A binder to this site on RNA polymerase subunit sigma-70 must complement a largely helical surface where charged, polar and nonpolar side chains lie close together. Covering such a surface strips water from its polar groups, a cost that has to be repaid by new partners and good packing. The binder here is a nanobody of 119 residues. All structures and binding effects described below come from computation rather than measurement.

The target sequence is: MSKPRYKWWGYVKNIIRAYPELKSQAEELRRTSLTAVYGGAAVKRGDIADKVFQAAARELPRQEQREYEAVTEAIAATERYSNGVDRLKIIRLVYWNGGYTLEGAALSIPCGVASAWRWHGEFIKLVAGQLGFMD

The starting nanobody is: QVQLVESGGGLVQAGGSLRLSCAASGSVSRIYRMGWYRQAPGKQRELVAAINSRGSIKYADSVKGRFTISRDNAKNTVYLQMNSLKPGDTAVYYCNLLQRANYNYYDYWGQGTQVTVSS

The two are predicted to dock like this:
Amino acid sequence: MSKPRYKWWGYVKNIIRAYPELKSQAEELRRTSLTAVYGGAAVKRGDIADKVFQAAARELPRQEQREYEAVTEAIAATERYSNGVDRLKIIRLVYWNGGYTLEGAALSIPCGVASAWRWHGEFIKLVAGQLGFMD
Amino acid sequence: QVQLVESGGGLVQAGGSLRLSCAASGSVSRIYRMGWYRQAPGKQRELVAAINSRGSIKYADSVKGRFTISRDNAKNTVYLQMNSLKPGDTAVYYCNLLQRANYNYYDYWGQGTQVTVSS
Repeated sequence: MSKPRYKWWGYVKNIIRAYPELKSQAEELRRTSLTAVYGGAAVKRGDIADKVFQAAARELPRQEQREYEAVTEAIAATERYSNGVDRLKIIRLVYWNGGYTLEGAALSIPCGVASAWRWHGEFIKLVAGQLGFMD
Repeated sequence: QVQLVESGGGLVQAGGSLRLSCAASGSVSRIYRMGWYRQAPGKQRELVAAINSRGSIKYADSVKGRFTISRDNAKNTVYLQMNSLKPGDTAVYYCNLLQRANYNYYDYWGQGTQVTVSS
């Protein structure tokens, strides 16, 4: 079985499970930075440009930022498939909506269980590729 | 490494209230999220409510307006106030904690507490 040979498989699944939290924190960091720039009543126009540049540089810790970006890119790549909506529904149900089994998630869309298994594995490999784990 | 202890479940009539508690102990640093899931017999486990390290809260649509999650950061404890209970809320309720440690993510689960809502 080729999947047990990937030492990163479990780690990538964990990143996918944490993604909504990573996304929420990344968005909150952006929002807080923009509030600091615009909340300063005495900020001059030159100061606004500098603070906007600094706000745009605020990110999660480096490794968490890479993890967040990897899943974001995998989602975007999956959306480009003709069946991307169904593929992402499998991921949402399994990882983000309470931990459905793949079989349970497959019942929610017009696909066979074998397709759900394949789409799940393909999504994990997309994330792994973004992190540099695929050769 | 992290232990979760739930309390507060039980039998209640429809329209009643219960308050669940979940205390985390052990190596509890870098908690990303704590929350409650539930599972009724023959059904998939589902999220009920969660609160993250930044204080953001999510609820399942089926419990919005009836359930309230809150957190005591000093005690690493989360509470679920469940009001206007319905027979459909009958389930085992599990506490969950998502932690970042050792360059990885760990999910911890409590043993569960039964909530039974009689009609």

Residues are numbered sequentially along each chain, not by an antibody scheme. Each variant is compared with the parent sequence, meaning the best design up to that point.

The first variant carries Asn96Ile in CDR3, where the asparagine only grazes the target's Arg17. For binding to the target, this mutation is predicted to be detrimental. The variant has no reliable bound structure and is set aside. So marginal a contact does not explain the loss, although a branched, nonpolar side chain might disturb the base of the loop.

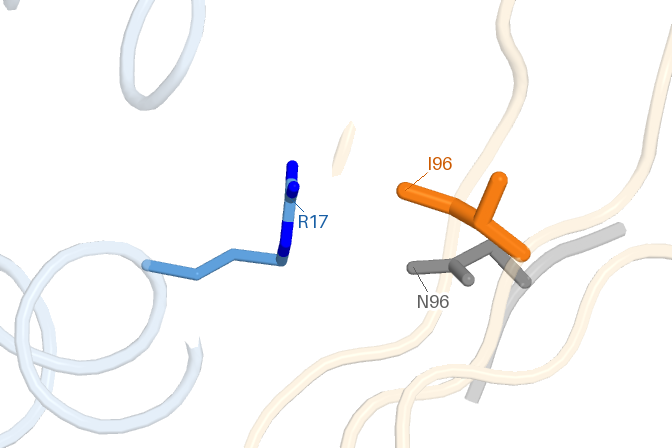
Asn96Ile is shown beside the target's Arg17, with the old side chain in gray, the new one in orange and target residues in blue. The close-ups each come from a single predicted structure, whose polar contacts are dashed; the text counts only contacts that most of the models share.

Leu98Ile alters a CDR3 leucine that rests against the target's Ala18. The mutation is computed to be strongly unfavorable for binding. No dependable binding mode emerges, and leucine stays. Because the two residues are isomers, the likely cause is shape: isoleucine branches nearer the backbone and may fit poorly against the helix.

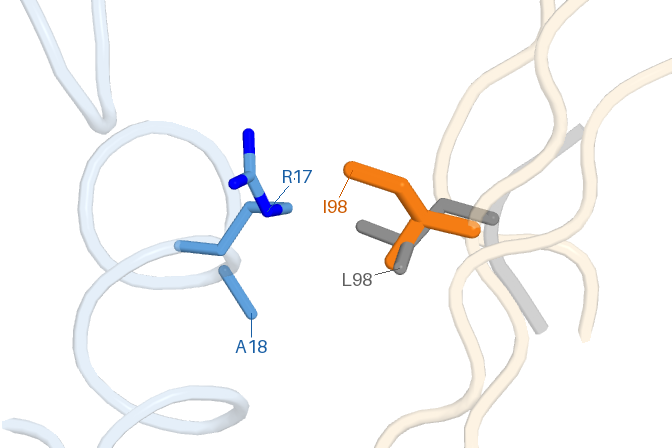
Leu98Ile is shown with the target's Arg17 and Ala18.

Ser53Asn replaces a CDR2 serine that hydrogen bonds to the target's Gln25. In the prediction the change seems to help, and it enters the parent sequence. Asparagine keeps that bond, perhaps with better geometry from its longer amide. Elsewhere, binder Leu98 gains contact with target Glu21, while binder Arg30 loses its salt bridge to target Glu64, and binder Asn52 and Arg54 lose packing against target Glu21 and Gln25, respectively.

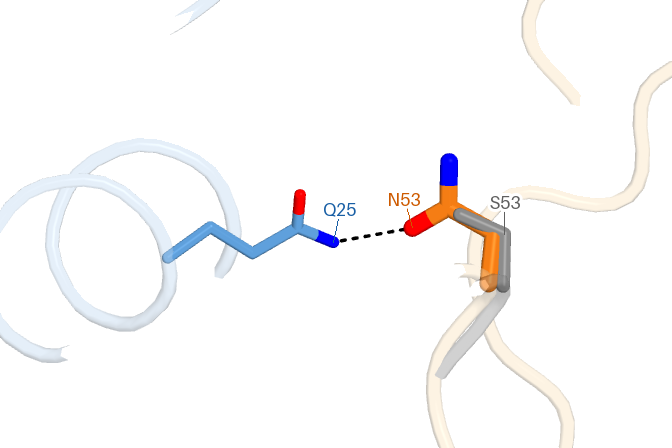
Ser53Asn is shown with the target's Gln25, the old binder superimposed on the new pose.

Leu98His returns to the CDR3 leucine, which now lies against the target's Glu21. The expected result is probably a large loss in affinity. The variant cannot be placed on the target with confidence and is dropped. Although histidine could in principle pair with glutamate, its flat, polar ring presumably cannot reproduce the fit of leucine.

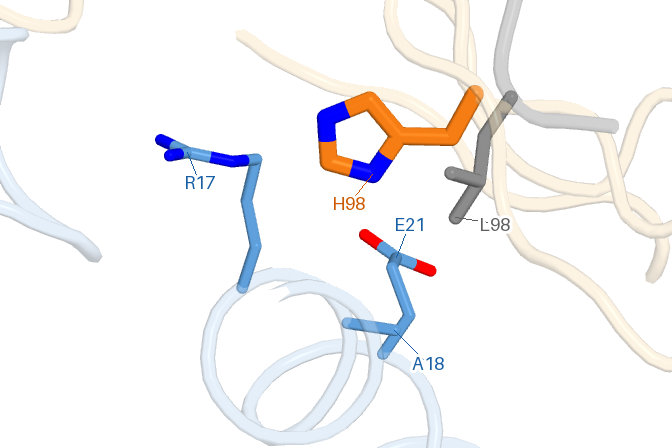
Leu98His is shown with the target's Arg17, Ala18 and Glu21.

Leu98Val shortens the same side chain, in contact with the target's Glu21, while keeping it aliphatic. For binding, the mutation is predicted to be highly detrimental. The bound arrangement is again uncertain, and the parent sequence stands. Together with isoleucine and histidine, valine suggests that this position needs the reach and shape of leucine as well as its hydrophobicity.

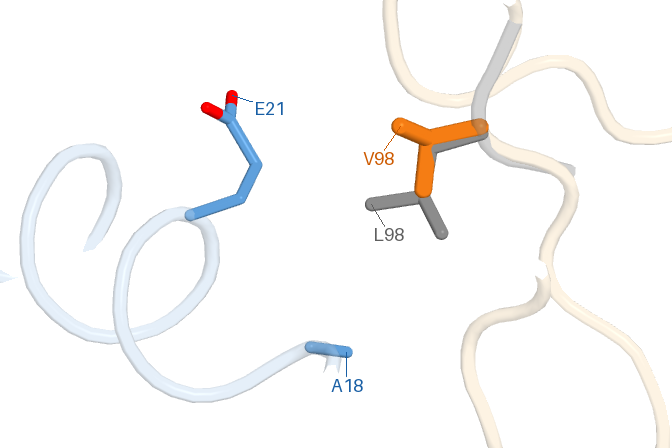
Leu98Val is overlaid on the earlier design's pose, with the target's Ala18 and Glu21.

Tyr105Lys changes a CDR3 tyrosine that lies across the target's Asn14, Ile15, Ala18, Leu22 and Glu67, hydrogen bonding to Glu67 and, through its backbone, to Asn14. The mutation is modelled as very unfavorable for binding. No credible complex is obtained, so tyrosine is retained. Lysine offers a charge complementary to the glutamate, but probably cannot replace a broad ring that covers nonpolar surface while presenting a hydroxyl.

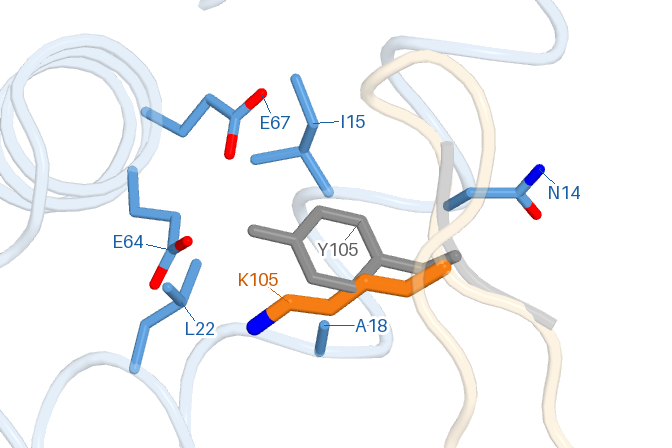
Tyr105Lys is overlaid on the earlier design's pose, with the target's Asn14, Ile15, Ala18, Leu22, Glu64 and Glu67.

Tyr103Arg affects another CDR3 tyrosine, which just brushes the target's Tyr11. The change seems to improve predicted binding and is carried forward. The arginine lies against the target's Gln63 and hydrogen bonds to it, although a salt bridge between binder Arg33 and target Glu21 is lost. Its length probably brings a new partner within reach, and its charge may suit the acidic residues of that helix.

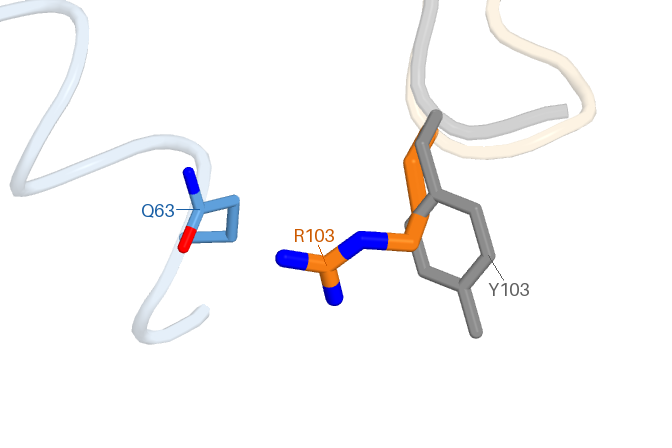
Tyr103Arg is shown with the target's Gln63.

The next variant combines Tyr32Leu, Ser56Asn, Asn102Ser and Asp107Met. In CDR1, Tyr32 contacts the target's Glu21, Leu22, Gln25 and Glu64, hydrogen bonding to the last, and in CDR2, Ser56 hydrogen bonds to target Glu28. In CDR3, Asn102 has no lasting partner, and Asp107 lies against target Arg17. The computed outcome is a probable gain in affinity, and all four mutations join the parent sequence.

The backbone of Leu32 now hydrogen bonds to target Gln25, Asn56 rests on target Glu28, Met107 packs against target Arg17, and Ser102 remains unengaged. Binder Arg30 recovers its salt bridge to target Glu64, framework Gln44 gains a hydrogen bond to target Tyr100, and binder Arg54 exchanges a hydrogen bond to target Gln25 for packing. Methionine may suit the aliphatic stem of the target's arginine, but no single mutation can be credited.

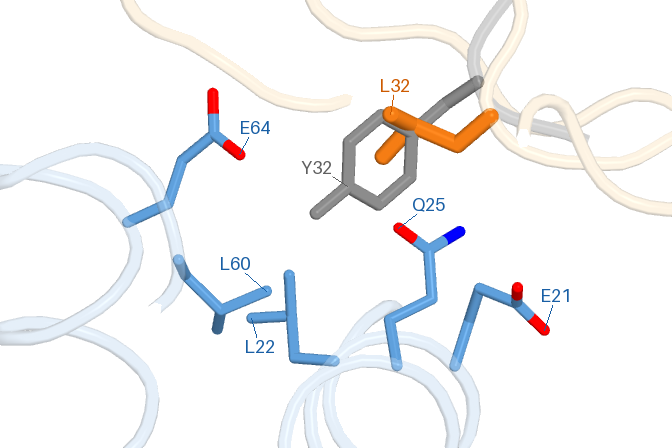
Tyr32Leu is shown with the target's Glu21, Leu22, Gln25, Leu60 and Glu64.

Arg54Ser shortens a CDR2 arginine that lies along the target's Gln25 and Leu29. For binding to the target, the mutation is predicted to be neutral, and the parent sequence is kept. Serine makes no persistent contact, and binder Asn52 loses its hydrogen bond to target Glu21. These interactions apparently contribute little on balance, perhaps because ordering a flexible arginine costs about as much as its packing returns.

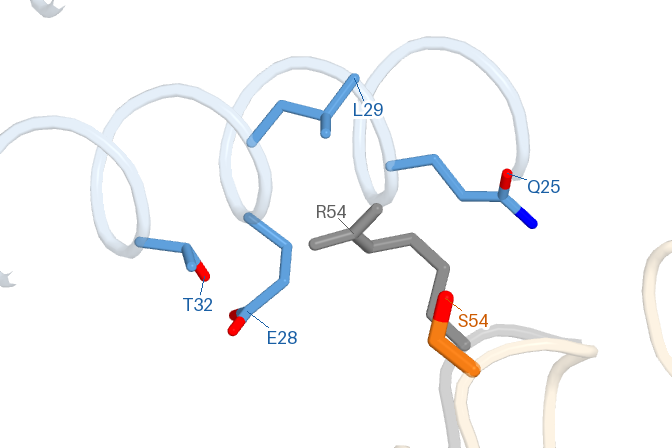
Arg54Ser is shown with the target's Gln25, Glu28, Leu29 and Thr32.

Arg30Tyr, Arg33Gln, Asn52Arg and Arg100Phe are introduced together. Arg30 in CDR1 pairs with target Glu64, while binder Arg33 and Asn52 meet target Glu21 by packing and hydrogen bonding, respectively. Arg100 in CDR3 lies against target Glu64 and forms salt bridges with it and Glu67. The combination seems to hurt predicted binding severely. It yields no trustworthy complex and is discarded. Removing positive charge opposite the glutamates is a plausible cause, though the individual effects cannot be separated.

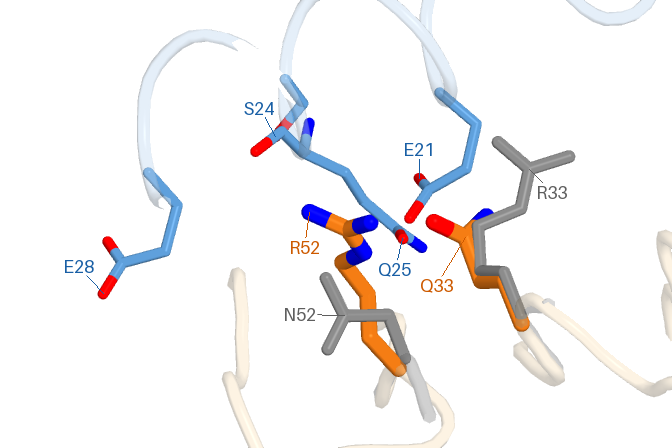
Asn52Arg and Arg33Gln are overlaid on the earlier design's pose, with the target's Glu21, Ser24, Gln25 and Glu28.

Arg100Gly removes only the CDR3 side chain that bridges the target's Glu64 and Glu67. The prediction points to a large loss in affinity, so arginine remains. Glycine has no stable contact with the target, although binder Arg54 gains a hydrogen bond to target Gln25. The missing salt bridges and packing probably account for the decline, possibly compounded by a more flexible loop.

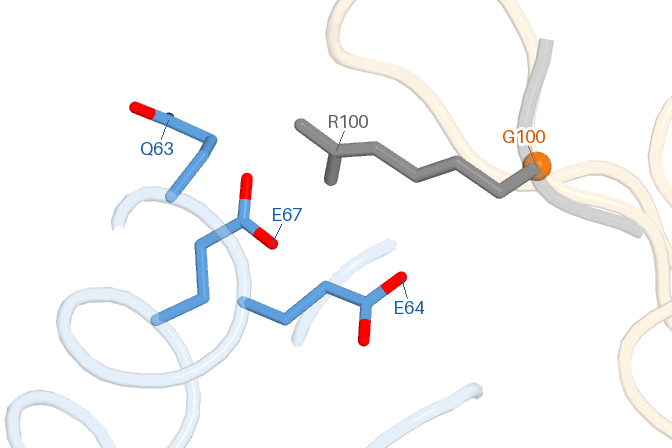
Arg100Gly is shown with the target's Gln63, Glu64 and Glu67.

Another variant joins Arg30Gln, Asn52Ser, Asn56Asp and Leu98Ala. In the parent sequence, Arg30 pairs with target Glu64, Asn52 hydrogen bonds to target Glu21, Asn56 touches target Glu28, and Leu98 sits against target Ala18 and Glu21. For binding, this set is computed to be highly detrimental. Its placement on the target is unresolved, and it is not adopted. Truncating Leu98 is a likely contributor given the single mutations there, and Asp56 may also repel the target's glutamate.

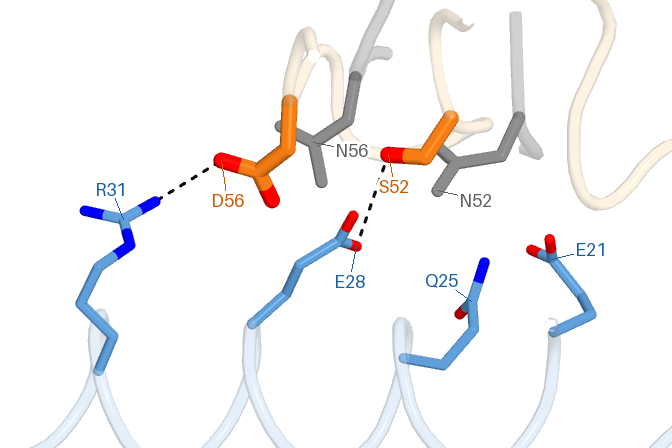
Asn56Asp and Asn52Ser are shown with the target's Glu21, Gln25, Glu28 and Arg31.

Arg100Lys exchanges the CDR3 arginine that pairs with the target's Glu64 and Glu67 for another cation. The mutation is predicted to be unfavorable for binding, though less so than glycine, and is not kept. Lysine preserves the salt bridges and the packing against Glu64. Binder Asn104 gains packing against target Asn14, while binder Asn56 loses it with target Glu28. Charge thus appears to supply only part of what is needed, and the broad guanidinium group may span the carboxylates better than an ammonium group.

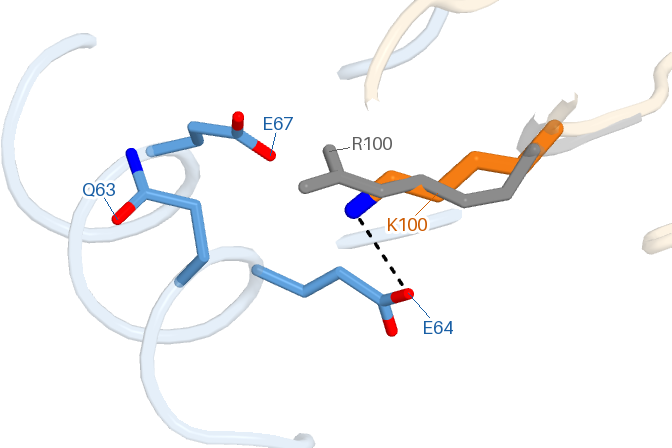
Arg100Lys is shown with the target's Gln63, Glu64 and Glu67.

Arg33Lys is next combined with three reversions, Asn56Ser, Arg103Tyr and Met107Asp. Binder Arg33, Asn56 and Met107 rest against the target's Glu21, Glu28 and Arg17, respectively, while Arg103 now only skims target Tyr11 and Glu67. The changes seem to hurt modelled binding, and none is retained. Lys33 still meets target Glu21 and Ser56 hydrogen bonds to target Glu28, but Tyr103 and Asp107 scarcely reach target Tyr11 and Arg17. Binder Asn52 loses its bond to target Glu21, and binder Arg54 its packing against target Gln25. The result is consistent with undoing earlier gains, without identifying which matters most.

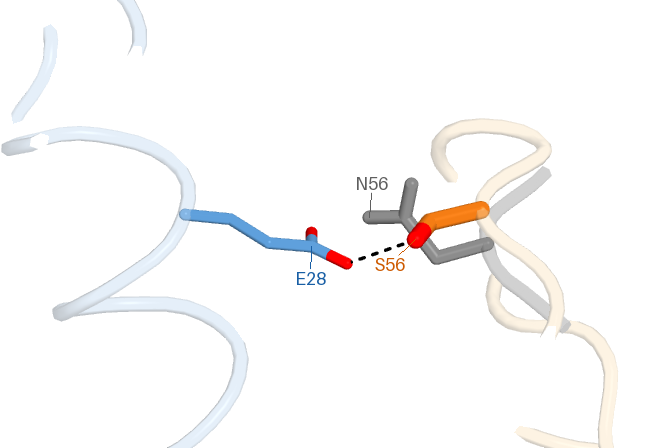
Asn56Ser is shown with the target's Glu28.

Arg100Pro puts a cyclic residue in place of the CDR3 arginine engaged with the target's Glu64 and Glu67. A large loss in affinity is the expected result, and the parent sequence is unchanged. Proline makes only glancing contact with Glu64, and target Gln25 loses its hydrogen bond to the backbone of binder Leu32 while gaining one to binder Arg54. Since rigid proline and flexible glycine fare similarly, the absence of a long cationic side chain is the simplest inference.

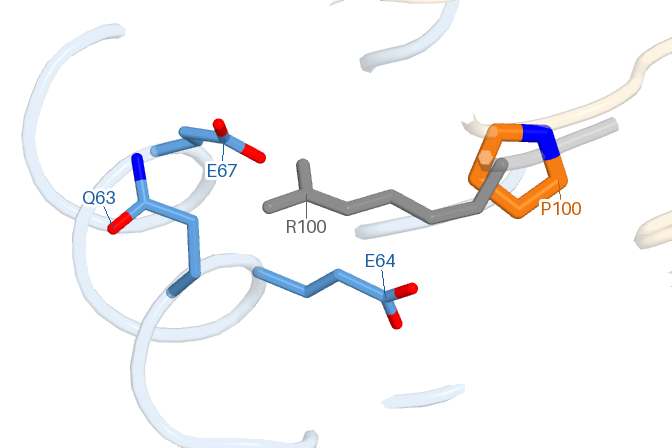
Arg100Pro is shown with the target's Gln63, Glu64 and Glu67.

A further variant carries Leu32Ser, Leu98Phe, Arg103Val and Asn104Leu. Beforehand, the Leu32 backbone bonds to target Gln25, Leu98 contacts target Ala18 and Glu21, and Arg103 grazes target Tyr11 and Glu67. Asn104 in CDR3 lies against target Tyr11 and hydrogen bonds to target Asn14. For binding to the target, the combination is predicted to be highly detrimental. It gives no well-defined complex and is set aside. Phenylalanine may be too bulky at position 98, and Leu104 lacks a hydrogen-bonding side chain, but neither effect is isolated.

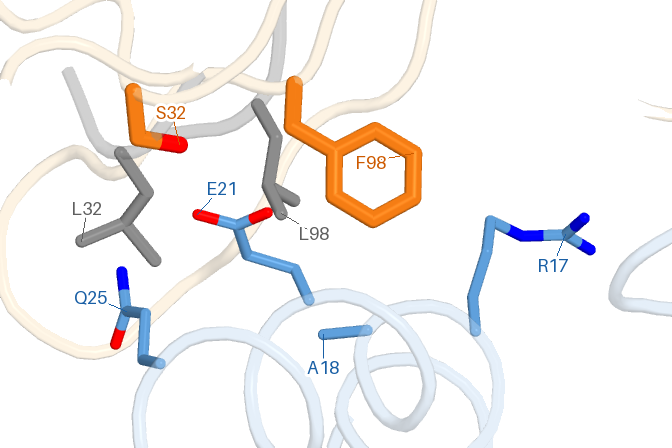
Leu98Phe and Leu32Ser are shown with the target's Arg17, Ala18, Glu21 and Gln25.

The best design overall therefore carries Tyr32Leu, Ser53Asn, Ser56Asn, Asn102Ser, Tyr103Arg and Asp107Met. Its interface is modelled with confidence, and its predicted binding is far better than that of the starting nanobody.

Its sequence is: QVQLVESGGGLVQAGGSLRLSCAASGSVSRILRMGWYRQAPGKQRELVAAINNRGNIKYADSVKGRFTISRDNAKNTVYLQMNSLKPGDTAVYYCNLLQRASRNYYMYWGQGTQVTVSS

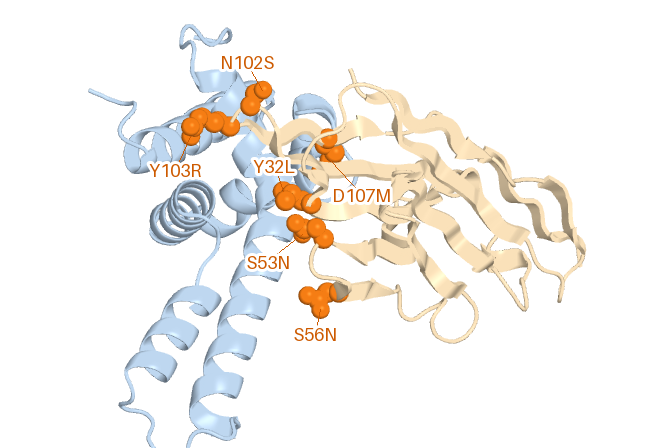
The whole final complex is shown with the target in pale blue, the binder in pale orange and the side chains that differ from the start as orange spheres.

Against this target, the predictions favor an interface carried by three CDR3 residues. Leucine at 98 fits against target Ala18 and Glu21, arginine at 100 pairs with target Glu64 and Glu67, and tyrosine at 105 covers target Ile15, Ala18 and Leu22 while hydrogen bonding to Asn14 and Glu67. Around this core, they favor asparagine at 53, facing target Gln25, and arginine at 103, although its contact with target Gln63 does not persist. Binder Leu32, Asn56, Ser102 and Met107 are supported only as a group, and position 54 tolerates serine. The changes to avoid are isoleucine at 96, reshaping Leu98 even conservatively, exchanging the Tyr105 ring for lysine, and removing the positive charge at 100, where even lysine is predicted to fall short of arginine.